Engineer: What surface does this minibinder cover on its target, a DUF1259 domain-containing protein from Bacillota?

The target sequence is: MAREHLKLLGLCLQKIAGRPTRSPLVIAALFSFESMDSRGRTLNLGETVILQREINPFISALRERNIEVTALHNHWLFDKPRLFYIHFFSIEDPLSFARKVAEAFQVLKY

The starting binder, 65 residues long, is: QSVFPFKKGYYMMMIFRRKDGDIYALLKYENDSFVFLRLDKDTKKTTEEELNAEEAKEKFEKYFQ

Co-folded model of the target and the binder:
Amino acid sequence: MAREHLKLLGLCLQKIAGRPTRSPLVIAALFSFESMDSRGRTLNLGETVILQREINPFISALRERNIEVTALHNHWLFDKPRLFYIHFFSIEDPLSFARKVAEAFQVLKY
Amino acid sequence: QSVFPFKKGYYMMMIFRRKDGDIYALLKYENDSFVFLRLDKDTKKTTEEELNAEEAKEKFEKYFQ
Repeated sequence: MAREHLKLLGLCLQKIAGRPTRSPLVIAALFSFESMDSRGRTLNLGETVILQREINPFISALRERNIEVTALHNHWLFDKPRLFYIHFFSIEDPLSFARKVAEAFQVLKY
Repeated sequence: QSVFPFKKGYYMMMIFRRKDGDIYALLKYENDSFVFLRLDKDTKKTTEEELNAEEAKEKFEKYFQ
């Protein structure tokens, strides 16, 4: 889990208070599906770290695919690095959700 | 076995971009079947493979470690 999230962000290391970080608390990218109904649709939840300039393009990519944005916030009060965390969800076939999220991830530069 | 941190009802999905830029996902269903998804960064096309547990372990070792 943590290694996969680090690899998603591994092209650019972040520093907090001058210290390099690979912590999953910083580089979160988490996905789950559960509560499948008789039609094969699940509660799909996602969260990912995101840069400010990537927020609107990523929201647009999710909304084009009918994935709802449920939260957008920072985890930290410091501004270097300036990181945000976006949450999203859908009720649909989990493979459909995974495909859509993968497509939306193409707009992220990290 | 110990390589698969999947749990029923939680974290049944992994989505991961590799350094080549392609995006990979691995989903574990309740019936112990798996689906492996790959998005090609250049063509923007996805491929999907249904896998048994042994095949899924091989994909996990190759793409998610």

Analyst: Its sheet covers a largely hydrophobic target face, formed by a helix spanning Pro94 to Gln106 and a strand bearing Phe31 and Phe33. All structures and binding effects here are predicted, not measured.

Engineer: Binder Arg17 hydrogen-bonds to the backbone of target Phe105, while binder Arg18 has no stable partner. True or false: p.Arg17Lys + p.Arg18Lys weakens binding.

Analyst: False, predicted binding is far stronger, making this mutant the current lead. Binder Lys18 bonds to the backbone of target Leu108, and binder Lys17 lies against target Lys7 despite their like charges. The pose shifts: binder Met13 leaves the aromatic patch, while Met12 and Met14 pair backbones with target Phe33 and Phe31. That pairing probably helps, though neither substitution alone can be credited.

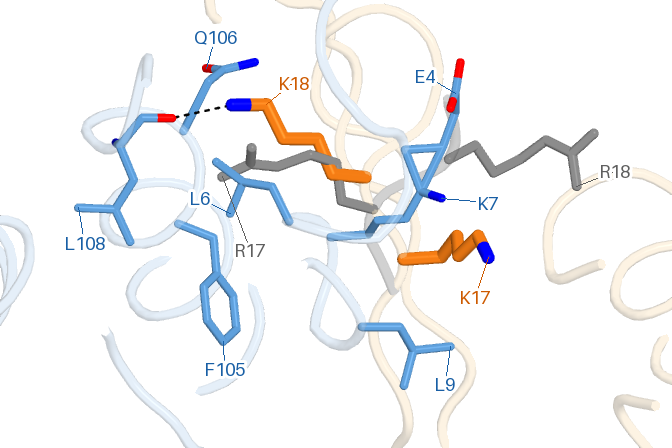
Binder p.Arg17Lys + p.Arg18Lys with target Lys7, Phe105 and Leu108, old side chains gray, new ones orange and target residues blue. Throughout, dashed lines are the polar contacts of just the one model drawn; the text follows the consensus of the predictions, so the two can differ.

Engineer: Binder Met14 sits among target Phe31, Phe33, Phe97 and Ala98, and binder Thr46 touches target Arg99. Is binding worse or better with p.Met14Thr + p.Thr46Glu?

Analyst: Far worse, by prediction. No reliable binding arrangement emerges, so contacts cannot explain it. Threonine may be too short for the aromatic patch.

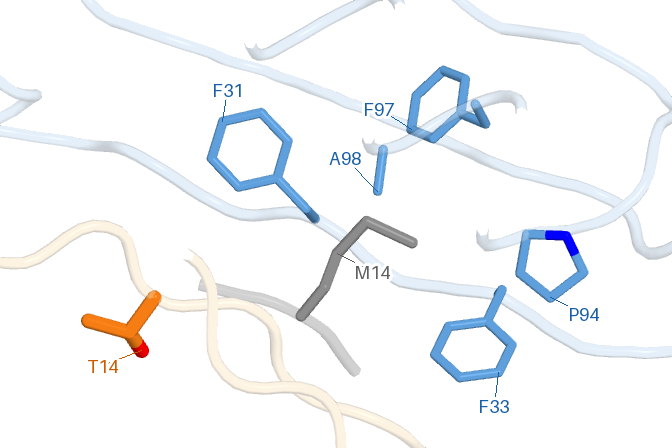
Binder p.Met14Thr, overlaid on the earlier pose, with target Phe31, Phe33 and Phe97.

Engineer: Binder Leu37 covers target Ala98 and Arg99; binder Leu39 covers target Ala102, Glu103 and Gln106. Does p.Leu37Ile + p.Leu39Ile make a better or worse binder?

Analyst: A far worse one, as modelled. Ile37 only grazes the helix, and Ile39 keeps just target Ala102. Branching nearer the backbone probably fits this surface poorly.

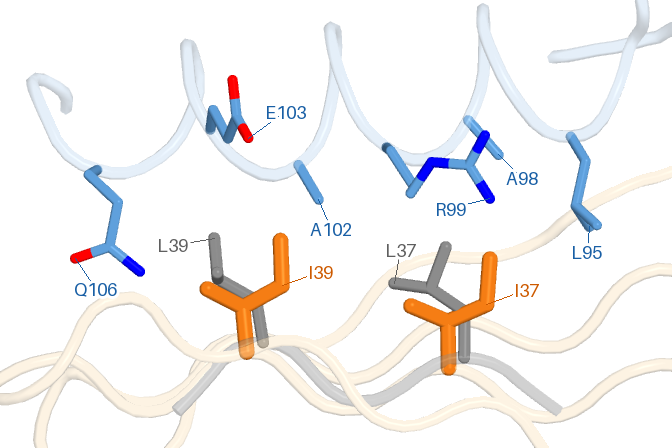
Binder p.Leu37Ile + p.Leu39Ile with target Ala98, Arg99, Ala102 and Gln106.

Engineer: Binder Lys17 touches target Lys7; binder Tyr29 touches target Phe33, Met36 and Pro94. True or false: p.Lys17Glu + p.Tyr29Lys weakens binding.

Analyst: True, computed binding is much weaker. Both new side chains hardly reach the target. Lost packing may outweigh any relief of charge repulsion.

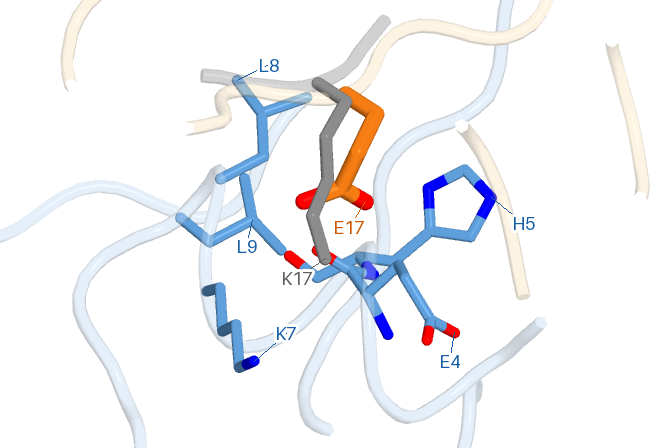
Binder p.Lys17Glu with target Glu4, Lys7 and Leu8.

Engineer: Binder Met12 rests against target Phe33 and pairs with its backbone. Does binding get worse or better with p.Met12Gly?

Analyst: Better, by prediction, and this becomes the current lead. Gly12 keeps the backbone bond, and binder Lys17 no longer sits close to the charge of target Lys7. Removing bulk may let the strand settle.

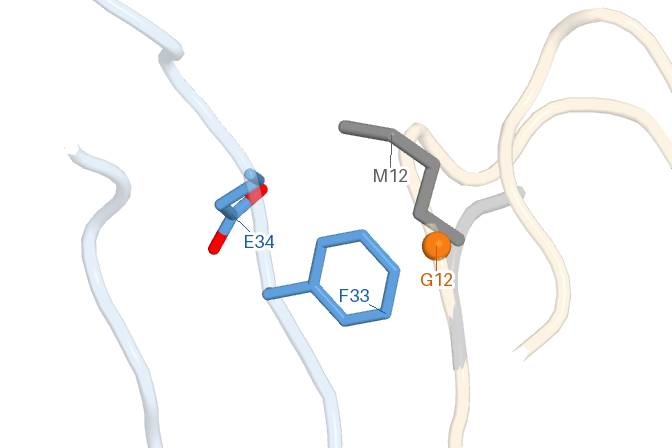
Binder p.Met12Gly with target Phe33 and Glu34.

Engineer: Binder Lys41, in a loop, grazes target Gln106. Is p.Lys41Ser a better or worse binder?

Analyst: Neither; predicted binding stays comparable. Ser41 is equally peripheral, and new contacts elsewhere with target Ser35 and Met36 bring no evident benefit. The current lead stays.

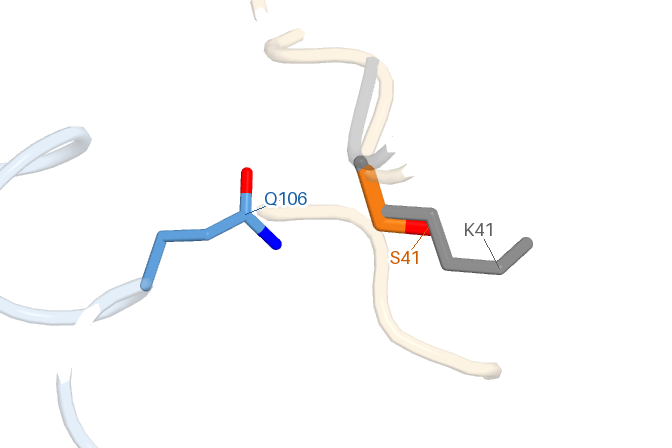
Binder p.Lys41Ser with target Gln106.

Engineer: Binder Tyr11 touches target Glu34 and Ser35; binder Phe16 nestles among target Phe31, Ala98, Val101, Ala102 and Phe105. True or false: p.Tyr11Ser + p.Phe16Tyr weakens binding.

Analyst: False; modelled binding barely shifts, and neither substitution is kept. Ser11 bonds to the backbone of target Phe33, and Tyr16 moves to target Leu6. The altered pose loses strand pairing, but binder Met13 returns to the aromatic patch, perhaps compensating.

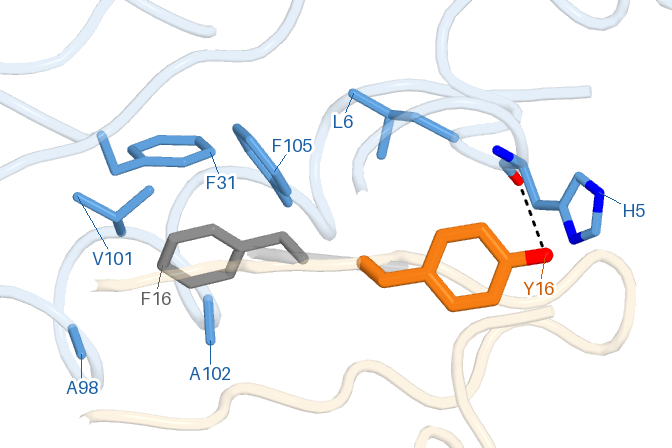
Binder p.Phe16Tyr with target Leu6, Phe31, Val101 and Phe105.

Engineer: Binder Met14 fills the aromatic patch, and binder Lys44 skims target Gln106. Is binding worse or better with p.Met14His + p.Lys44Thr?

Analyst: Far worse, as computed. Yet His14 keeps most contacts and bonds to the backbone of target Pro94, while Thr44 remains marginal. Contacts do not explain the drop; burying a polar ring among phenylalanines might.

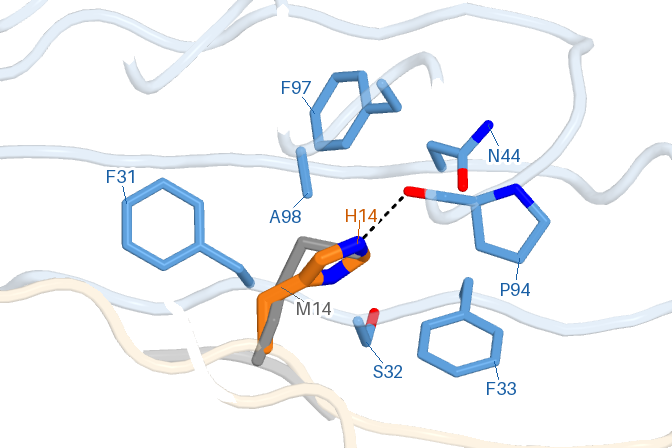
Binder p.Met14His with target Phe31, Phe33, Pro94 and Phe97.

Engineer: Binder Ile23 meets target Ala102, Phe105 and Gln106; binder Leu27 meets target Phe33, Pro94, Leu95 and Ala98. Does p.Ile23His + p.Leu27Tyr give a better or worse binder?

Analyst: A far worse one, by prediction. It cannot be placed with confidence. Larger, more polar rings plausibly fit badly against the helix.

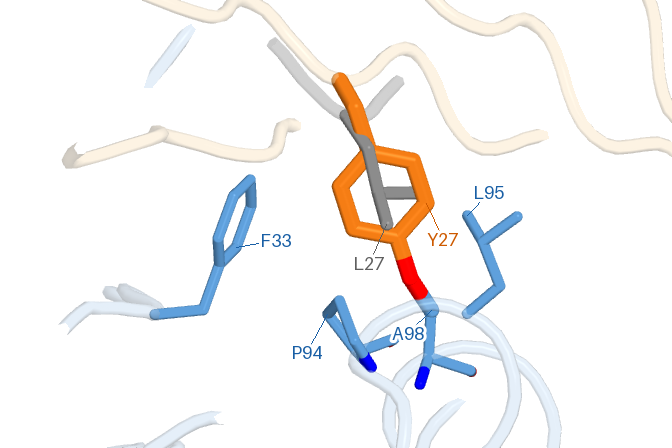
Binder p.Leu27Tyr with target Phe33, Pro94, Leu95 and Ala98.

Engineer: Binder Met14 occupies the aromatic patch, and binder Thr46 touches target Arg99. True or false: p.Met14Arg + p.Thr46Ser weakens binding.

Analyst: True, expected binding is far weaker. Ser46 hydrogen-bonds to target Arg99, but Arg14 finds no lasting contact, and the pose shifts to put binder Met13 in its place. The hydrophobic patch probably disfavors a charge.

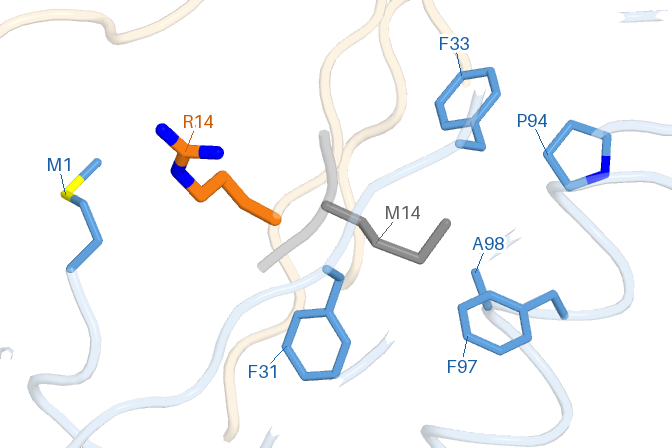
Binder p.Met14Arg with target Phe31, Phe33 and Phe97.

Engineer: Binder Lys41 still just reaches target Gln106. Does binding get worse or better with p.Lys41Leu?

Analyst: Worse, as modelled. Leu41 packs against that glutamine, but the pose moves, and binder Lys18 and Gly21 lose their hydrogen bonds to target Leu108 and Gln106. Those bonds may be worth more than the added packing.

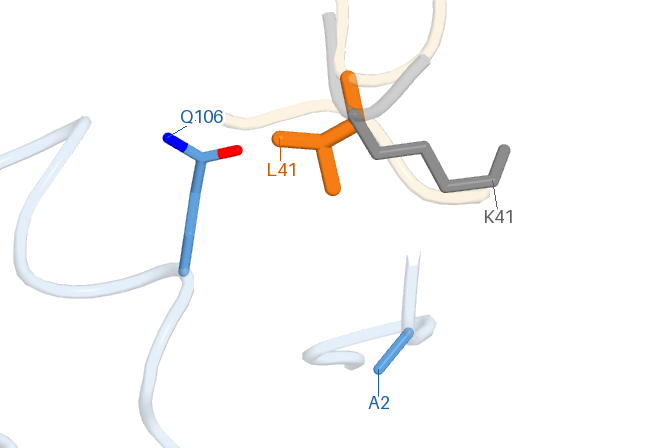
Binder p.Lys41Leu with target Ala2 and Gln106.

Engineer: Binder Tyr11 lies on target Glu34 and Ser35, with binder Lys41 brushing target Gln106. Is p.Tyr11Gly + p.Lys41Thr a better or worse binder?

Analyst: Neither; computed binding is similar, so the current lead stands. Gly11 makes little contact, and Thr41 rests on target Gln106. The Lys18 and Gly21 bonds go again, perhaps offset by new ones from binder Tyr10 and Lys44 to target Met36 and Gln106.

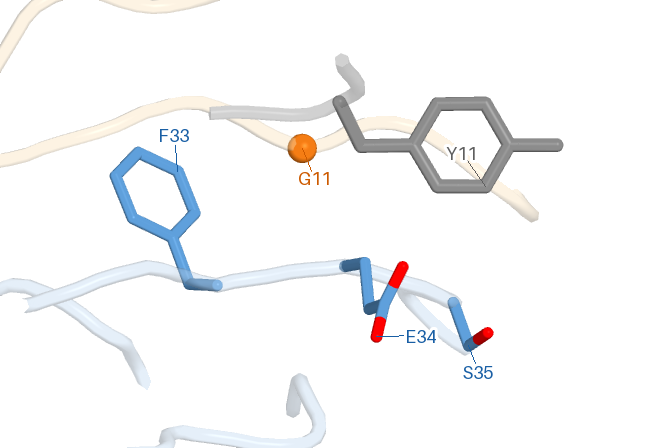
Binder p.Tyr11Gly with target Phe33, Glu34 and Ser35.

Engineer: Binder Gly12 pairs backbones with target Phe33. True or false: p.Gly12Ile weakens binding.

Analyst: True, predicted binding is weaker. Ile12 has no stable contact, and binder Met14 loses its backbone bond to target Phe31. Bulk here seems to disturb strand pairing.

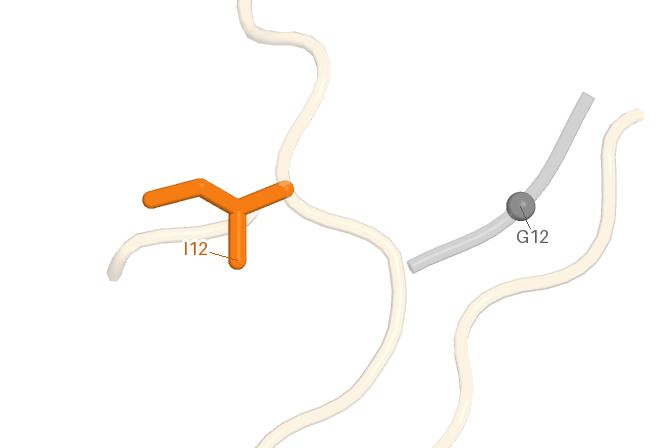
Binder p.Gly12Ile, with the old binder overlaid on the new pose.

Engineer: Binder Tyr10 has no consistent partner, while its neighbor Tyr11 touches target Glu34 and Ser35. Is binding worse or better with p.Tyr10Gly + p.Tyr11Ser?

Analyst: Better, by prediction, and this mutant becomes the current lead. Gly10 pairs backbones with target Ser35, and Ser11 still touches target Glu34. A slimmer loop probably extends the pairing, though the substitutions' separate shares are unknown.

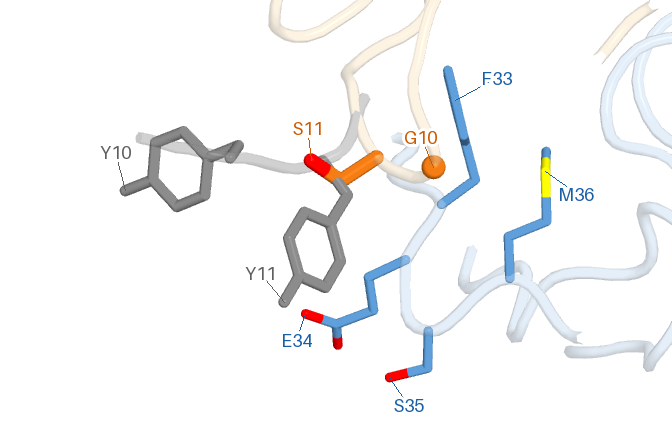
Binder p.Tyr10Gly + p.Tyr11Ser with target Phe33, Glu34, Ser35 and Met36.

Engineer: Binder Gly12 bonds to target Phe33; binder Ile23 covers target Ala102, Phe105 and Gln106. Does p.Gly12Pro + p.Ile23Val make a better or worse binder?

Analyst: Neither; modelled binding is comparable, and the pair is not kept. Pro12 retains the backbone bond and adds packing against target Phe33, while Val23 loses target Phe105. The effects may cancel.

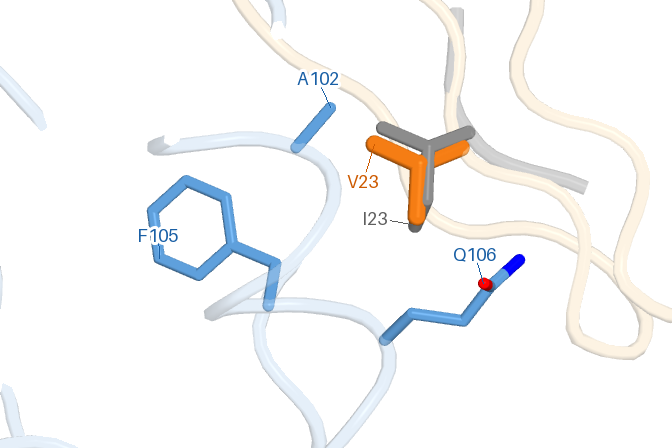
Binder p.Ile23Val with target Ala102, Phe105 and Gln106.

Engineer: Binder Ser11 touches target Glu34, and binder Glu48 forms a salt bridge with target Arg99. True or false: p.Ser11Val + p.Glu48Tyr weakens binding.

Analyst: False; predicted binding hardly changes, and the current lead remains. Val11 keeps its contact, while Tyr48 leans on target Leu95, possibly making up for the lost salt bridge.

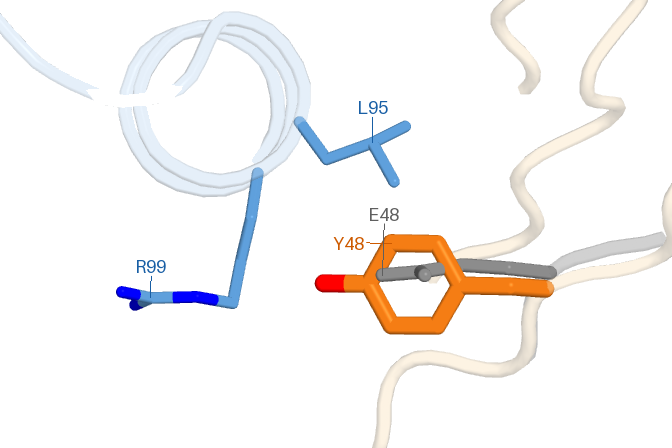
Binder p.Glu48Tyr with target Leu95 and Arg99.

Engineer: Which design is best overall?

Analyst: The one carrying p.Tyr10Gly + p.Tyr11Ser + p.Met12Gly + p.Arg17Lys + p.Arg18Lys, predicted to bind far better than the start.

Its sequence is: QSVFPFKKGGSGMMIFKKKDGDIYALLKYENDSFVFLRLDKDTKKTTEEELNAEEAKEKFEKYFQ

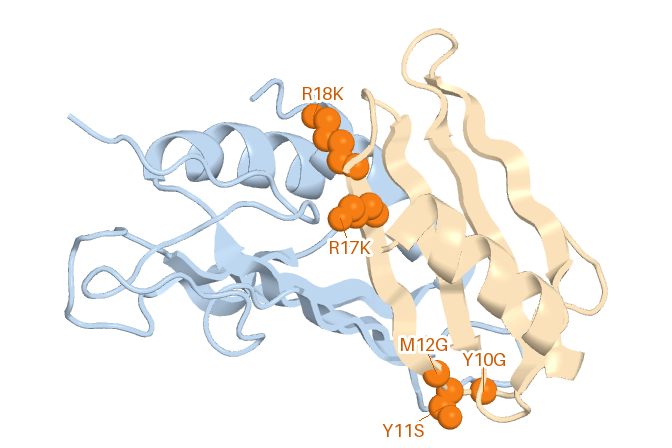
The whole final complex, target pale blue and binder pale orange, with side chains that differ from the start as orange spheres.

Engineer: What does this target want from a binder?

Analyst: The predictions favor backbone pairing from binder positions 10, 12 and 14 to target Ser35, Phe33 and Phe31, with compact residues at binder positions 10 through 12. They favor hydrophobic side chains across the core: binder Met14 and Phe16 among the target's phenylalanines, and binder Ile23, Leu27, Leu37 and Leu39 along its helix. Hydrogen bonds from binder Lys18 and Gly21 hold the rim, while the salt bridge to target Arg99 appears replaceable.

On the binder, they disfavor isoleucine at 12 and leucine at 41. Judging only from paired substitutions, they also disfavor polar or charged residues at 14, polar rings at 23 and 27, isoleucines at 37 and 39, and Glu17 together with Lys29.